# A minibinder against a Spy/CpxP family chaperone

The target, a Spy/CpxP family protein refolding chaperone from Thiohalophilus sp.: MKMKQFIVTTVMTSGLLAGASTPALADNGDLCNKGGKHAAYKDHKRGARPMQRLMEKLDMEQAQREQVEKIVTSRHDAMQEQRQAMRDIREKLRQIVTSDEYDAAKVKQLAEQKARLAGEMTLQRTRMMHNIYQQLTPEQQKKLQAMRGQHRHHKS

The 65-residue starting binder: SYEKQIDELLDIAEKEGSNGEKGQKLAESLIKNADKMPEEDRIFLRAILEMLGDYPDEFQEALLD

The two are predicted to dock like this:
């Protein structure tokens, strides 16, 4: 009688689709204004300061700014989740560095996880930046490209 | 303040492009002091640096946390 291996082809998704999983709870509203959500709406009108500065430099209209803000906020929870996962991987690697024994298999596993997560983060940020770029007029796109250093300094 | 430095970085990029020495040194200074920024502002600074391009990969890595 051979031992049955549980072949769990489970991709371990620490998928927190999770912002969505609590909307009903927030809507049930004993928490309707403990400050957090109300304060967020006020700070939302200001936007994050670096992105606000870019939008000002591009002379974006109010409607464009609101669309960019929606694009950015729709990614916020996923971006925070990915950053936390990356911090966790780095912490585990740091613990191995200071341990009495070097677990080479664990280091390889963690390094592979880190690489996959970095790739996912790159894909998500590239999509977000593309979506923001598509909100710009051709004139604003040209200005952004000029800011990207596509023109060399004339000094040689 | 870091807000004024970000505005200056964007102004330099507009005038000279993001790959100029002055802009690169200012970006490096912002990154060395990134822990003084709220996390939300660091996230958007990273996005801005990626949209501008031509910054060392180390700058993007430093803004991960």
């Amino acid at each position: 009688m051979k031992m049955k291996q549980f072949i769990v082809t489970t991709v371990m998704t620490s998928g927190l689709l999770a912002g969505a999983s609590t909307p009903a709870l927030a809507d049930n509203g004993d928490l309707c204004n403990k400050g957090g959500k109300h304060a967020a709406y006020k700070d939302h009108k200001r936007g994050a300061r670096p992105m606000q500065r870019l939008m000002e430099k591009l002379d974006m209209e109010q409607a464009q700014r609101e669309q960019v803000e929606k694009i950015v906020t729709s990614r916020h929870d996923a971006m925070q989740e990915q950053r936390q996962a990356m911090r966790d991987i780095r912490e585990k690697l740091r613990q191995i560095v200071t341990s009495d024994e070097y677990d080479a298999a664990k280091v390889k596993q963690l390094a592979e996880q880190k690489a996959r997560l970095a790739g996912e983060m790159t894909l998500q940020r590239t999509r977000m930046m593309h979506n923001i770029y598509q909100q710009l007029t051709p004139e604003q796109q040209k200005k952004l490209q000029a800011m990207r250093g596509q023109h060399r300094h004339h000094k040689s | 303040s870091y807000e004024k430095q970000i505005d200056e970085l964007l102004d330099i990029a507009e005038k000279e492009g993001s790959n100029g020495e002055k802009g690169q040194k200012l970006a490096e200074s912002l990154i060395k002091n990134a822990d003084k920024m709220p996390e939300e502002d660091r996230i958007f600074l990273r996005a801005i640096l990626e949209m501008l391009g031509d910054y060392p990969d180390e700058f993007q890595e430093a803004l991960l946390d």

The site was mostly helical and combined nonpolar target residues, such as P50, M51, L54 and M147, with many positively charged ones. The binder met it mainly through helix 1, the following loop and helix 3. Every structure and binding outcome here was computed, and none was measured.

Each round made substitutions in the parent sequence, the best binder up to that point, and was judged against it.

## Helix 1, the loops and the rim

Round 1 changed E to A at position 14 and D to E at position 54, a pair predicted to weaken binding. The binder's E14 had grazed target K57, K143 and M147, while its D54 lay near target R148 and G149. The variant could not be placed reliably. Losing an acid beside two lysines may have mattered, but the two effects could not be separated.

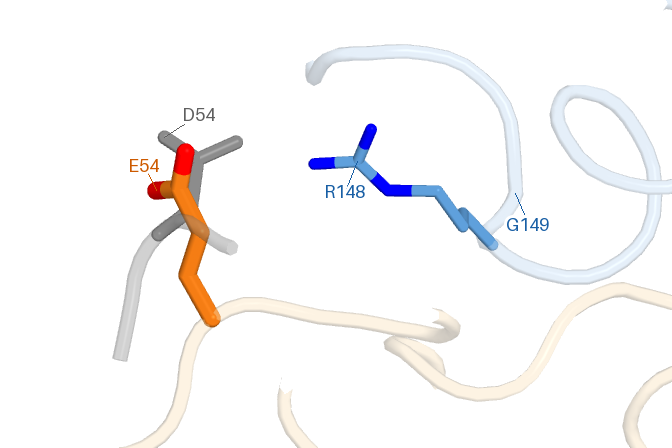
D to E at position 54 near target R148 and G149, with the old side chain gray, the new one orange and target residues blue. Here and below, any dashes link polar atoms that lie close in one sampled model; the text counts only contacts that most of the models share.

Round 2, with G to A at position 17 and E to P at position 39, was inferior by the score. The loop glycine had brushed target A146 and M147, and the helix 3 glutamate target Q80 and R83. No dependable complex emerged. Both substitutions restrict the backbone, which may have counted for more than these faint contacts.

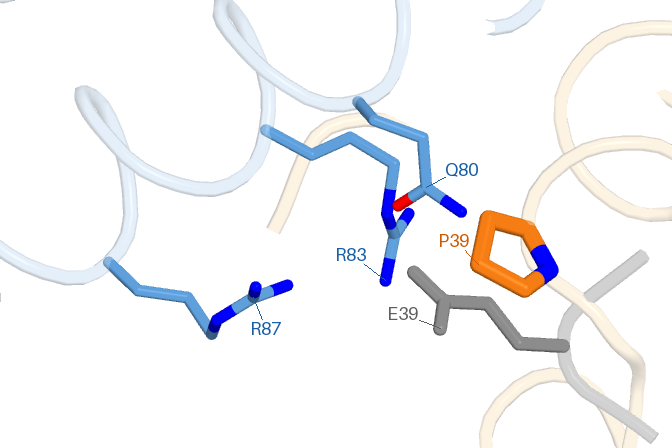
E to P at position 39, with target Q80, R83 and R87.

In round 3, E to R at position 14 was predicted to be harmless, though no improvement. The arginine packed against target K57 and M147 but brought its positive charge near target K143, so gain and cost may have cancelled. The starting binder remained the parent.

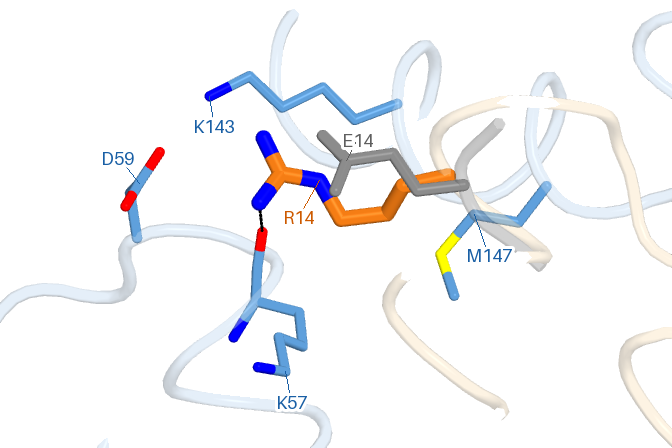
E to R at position 14, with target K57, K143 and M147.

Round 4 changed S to P at position 18 and was predicted to strengthen binding. Proline kept the loop's packing on target R148 but lost serine's backbone hydrogen bond with target M147. The binder shifted, its E50 forming a salt bridge with target R75 and its L64 a backbone hydrogen bond to target R87. A stiffer loop may have favored this placement. P18 entered the parent sequence.

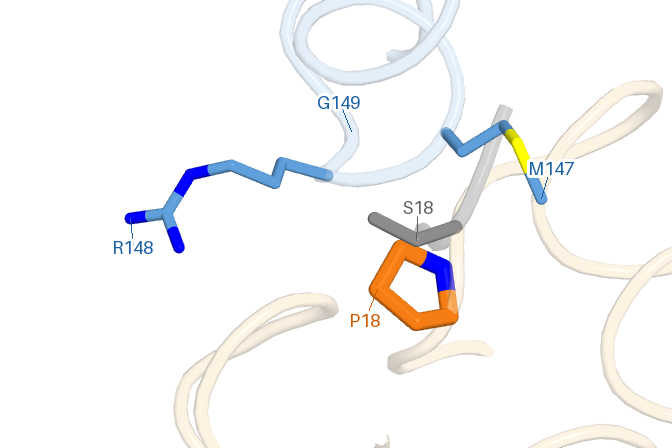
S to P at position 18, with target M147, R148 and G149.

D to N at position 7, in round 5, was predicted to be very harmful. This helix 1 aspartate had packed on target R53 and formed a salt bridge with it, whereas the variant found no convincing fit. Asparagine is similar in size but neutral, so the charge was probably what mattered.

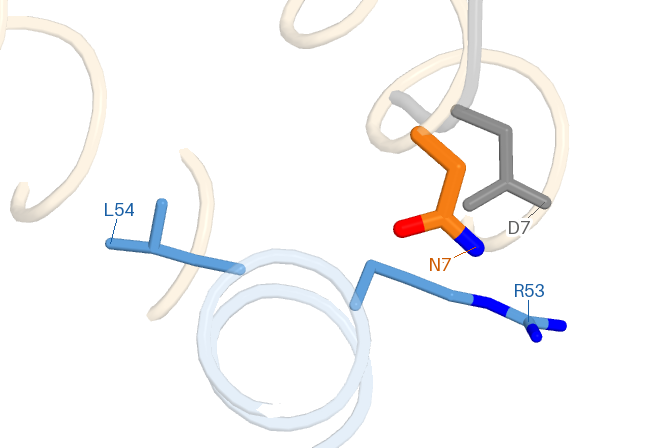
D to N at position 7, overlaid on the parent pose, with target R53 and L54.

Round 6 repeated D to N at position 7 and added N to D at position 19, and was far inferior by the score. The binder's N19 had no lasting target contact, and placement was again uncertain. The new loop acid evidently did not make up for the one removed beside target R53.

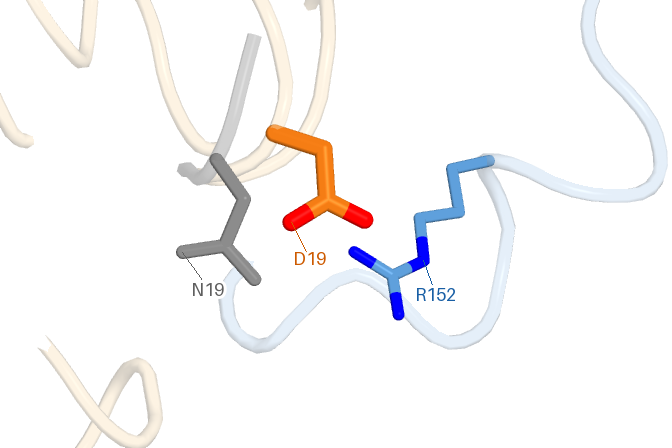
N to D at position 19, overlaid on the parent pose, with target R152.

Round 7 tried E to D at position 16, which was predicted to weaken binding greatly. The glutamate had only skimmed target R152, so contacts did not explain why the variant lacked a reliable pose. Aspartate's poorer fit in helices was one possible cause.

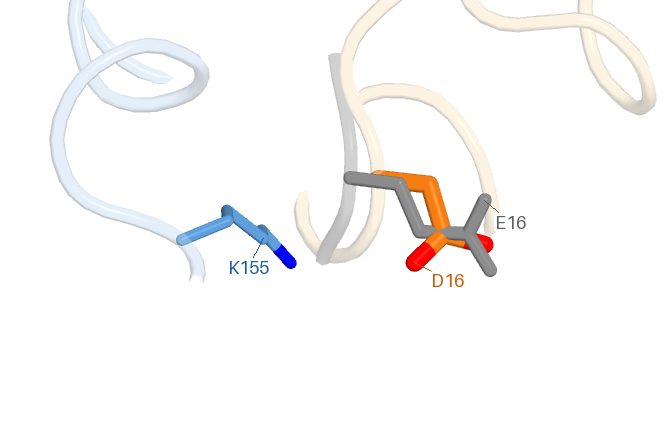
E to D at position 16, overlaid on the parent pose, with target K155.

## Helix 3 and its surroundings

In round 8, R to K at position 46 proved inferior by the score. The arginine had sat near the like charges of target R75 and R83, while lysine packed on target R125 instead. That might look like relief, but the binder moved and lost packing on target M147, H76 and E69. New contacts, including ones with target H76 and M79, apparently did not compensate.

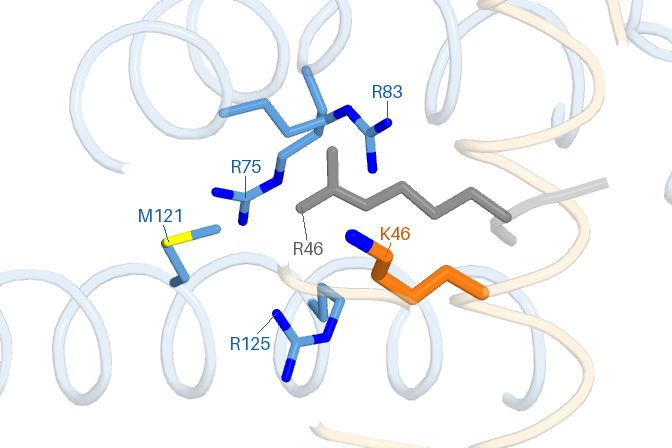
R to K at position 46, with target R75, R83 and R125.

Round 9 combined I to V at position 48 with Q to D at position 60 and was predicted to be very harmful. The binder's I48 had rested on target P50, M51 and L54, while its Q60 hardly reached target R125. No trustworthy pose resulted. Shortening a side chain on that nonpolar patch was a plausible cause, though it was not tested alone.

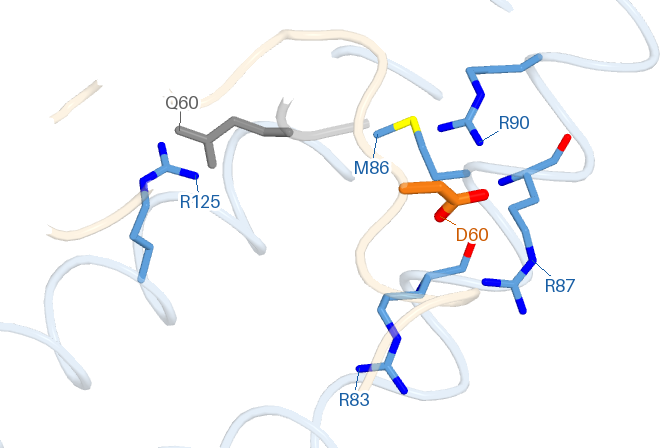
Q to D at position 60, overlaid on the parent pose, with target R83, R87, R90 and R125.

A large predicted loss of binding followed I to K at position 6 and N to W at position 19 in round 10. The isoleucine had packed on target P50 and R53, and the asparagine had no steady partner. The variant's position was unresolved. Either a positive charge beside target R53 or a bulky ring in the loop could have been responsible.

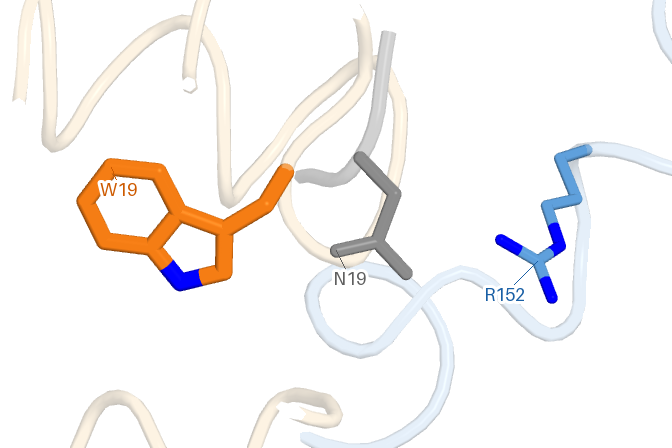
N to W at position 19, overlaid on the parent pose, with target R152.

Round 11 changed D to L at position 41 and E to W at position 50, and was far inferior by the score. The binder's D41 had touched target P50, and its E50 had paired with target R75 and packed on target R125. With no credible complex to inspect, one could only infer that removing two acids suited this basic surface poorly.

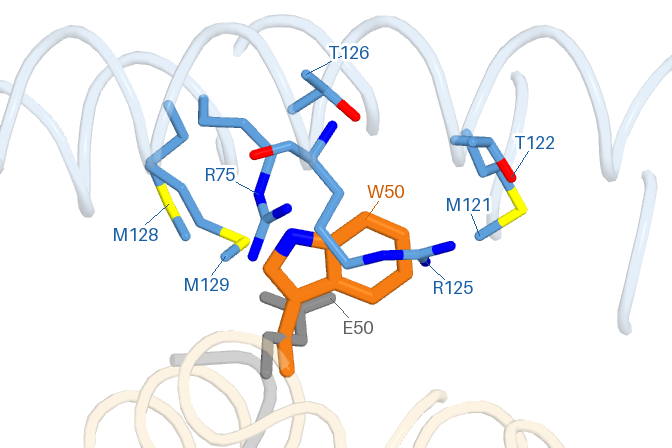
E to W at position 50, overlaid on the parent pose, with target R75, R125 and M129.

Round 12 brought P to A at position 18 and F to Q at position 44, together predicted to strengthen binding greatly. Where proline had packed on target R148, alanine made backbone hydrogen bonds with target M147 and R148. Unlike proline, it has a backbone NH to donate. The phenylalanine had lain against target A48, M51, E69, V72 and T73, whereas glutamine packed on target P50 and M51 and hydrogen-bonded to the latter's backbone.

The pose shifted, bringing the binder's N19 into a hydrogen bond with the backbone of target R148 and its E14 against target K57. Neither substitution could take sole credit, and both entered the parent sequence.

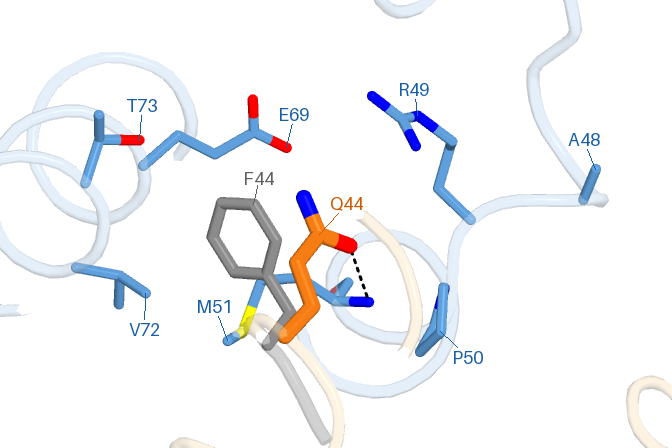
F to Q at position 44, with target P50, M51, E69 and V72.

In round 13, M to S at position 51 and Q to L at position 60 were predicted to be very harmful. The binder's M51 had packed among the target's own M51, L54 and I132, while its Q60 had no steady contact. The variant had no well-defined placement. A small polar serine probably could not fill the methionine's space, although the leucine may have contributed.

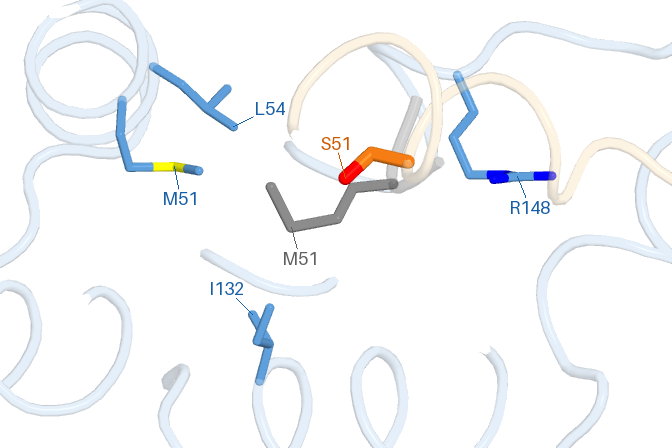
M to S at position 51, overlaid on the parent pose, with target M51, L54, I132 and R148.

## Where helices 1 and 3 meet the target

Round 14, with L to F at position 10 and Q to M at position 44, was about level by the score. Phenylalanine kept leucine's contacts with target R53, L54 and K57 and added target P50. Methionine gave up glutamine's hydrogen bond but extended its packing to target A48 and V72. The pose shifted, and extra packing may have offset the lost bond. The parent was kept.

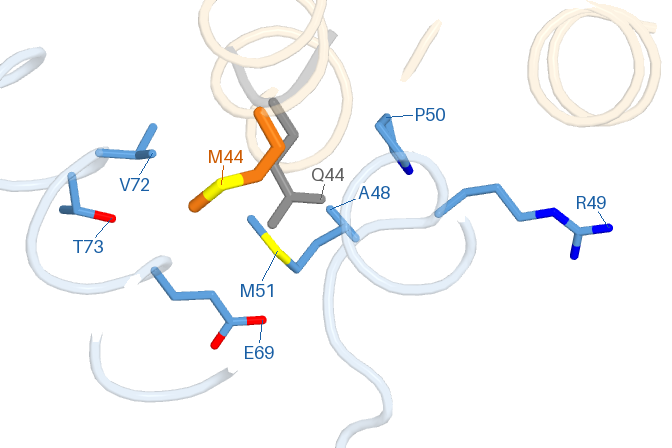
Q to M at position 44, with target A48, P50, M51 and V72.

Round 15 paired E to R at position 14 with N to K at position 19 and was predicted to weaken binding sharply. In this parent, E14 formed salt bridges with target K57 and K143, and arginine lost both. Lysine kept one backbone hydrogen bond with target R148 but lost asparagine's other bond to it, and the binder shifted. The same arginine had been tolerated in round 3, before those bridges existed, so its cost may have depended on the pose, or come partly from the lysine.

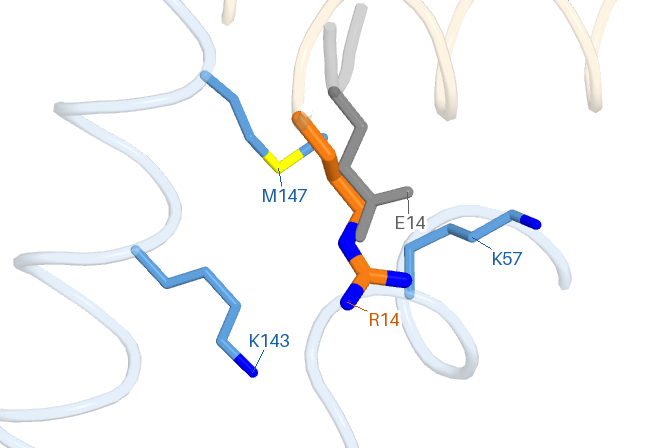
E to R at position 14, with target K57, K143 and M147.

I to V at position 6, in round 16, was predicted to be harmless. Despite a shift in pose, valine packed on target P50 as isoleucine had, suggesting that a smaller nonpolar side chain sufficed. With no clear gain, it was not carried forward.

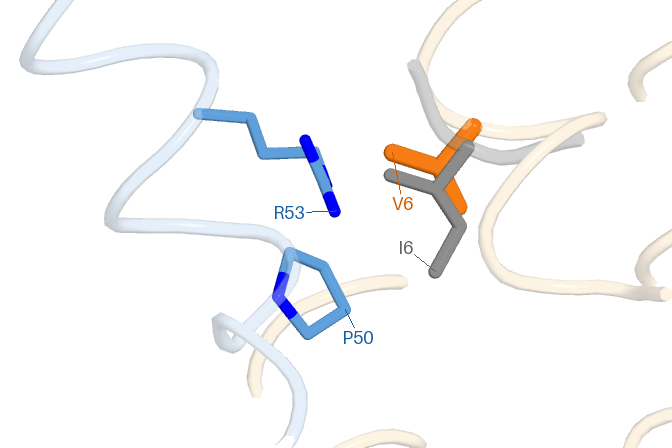
I to V at position 6, with target P50 and R53.

Round 17 changed Q to K at position 44 and was far inferior by the score. Lysine still touched target M51 and gained a salt bridge with target E69, but the pose moved, and glutamine's hydrogen bond and packing on target P50 disappeared. The new charge pair apparently could not replace that close fit.

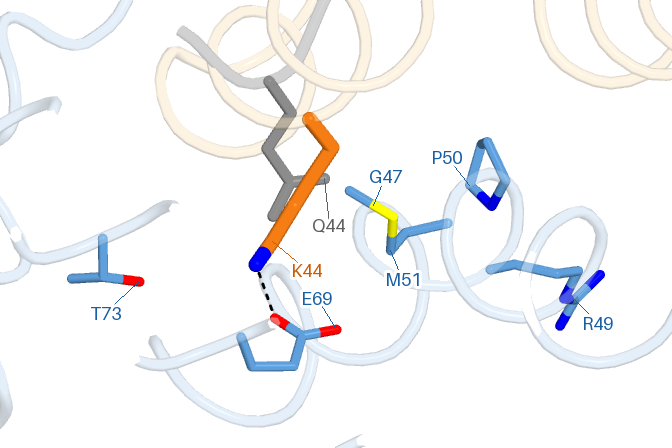
Q to K at position 44, with target P50, M51 and E69.

## The whole interface

The best design came from round 12 and carried S to A at position 18 and F to Q at position 44. It was far superior to the start by the score, with a confidently predicted interface.

Its sequence: SYEKQIDELLDIAEKEGANGEKGQKLAESLIKNADKMPEEDRIQLRAILEMLGDYPDEFQEALLD

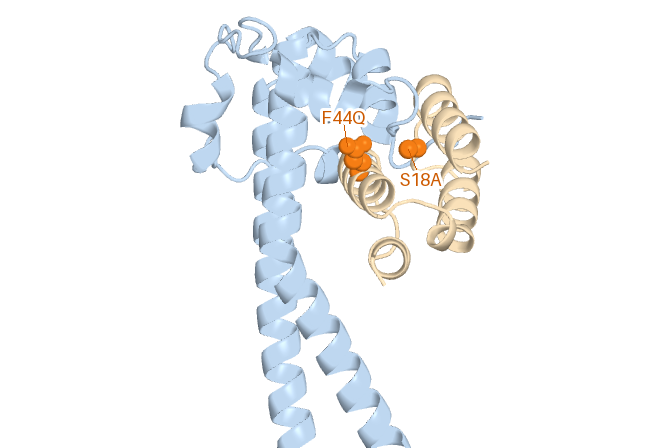
The final complex, with the target pale blue, the binder pale orange and side chains that differ from the start as orange spheres.

The predictions favored a nonpolar center, with binder L10, I48 and M51 covering target P50, M51, L54 and I132, and isoleucine or valine at position 6. Around it they favored acids facing basic residues: binder D7 with target R53, E14 with target K57 and K143, and E50 with target R75. Only D7 had its importance isolated by a single substitution.

The predictions also favored alanine at position 18, in a loop bonded to the backbone of target M147 and R148, together with an uncharged side chain at position 44, either glutamine or, alongside F10, methionine. They argued against removing paired acids, shrinking the central side chains or placing lysine at position 44. Even the conservative substitutions E to D at position 16 and R to K at position 46 were predicted to weaken binding.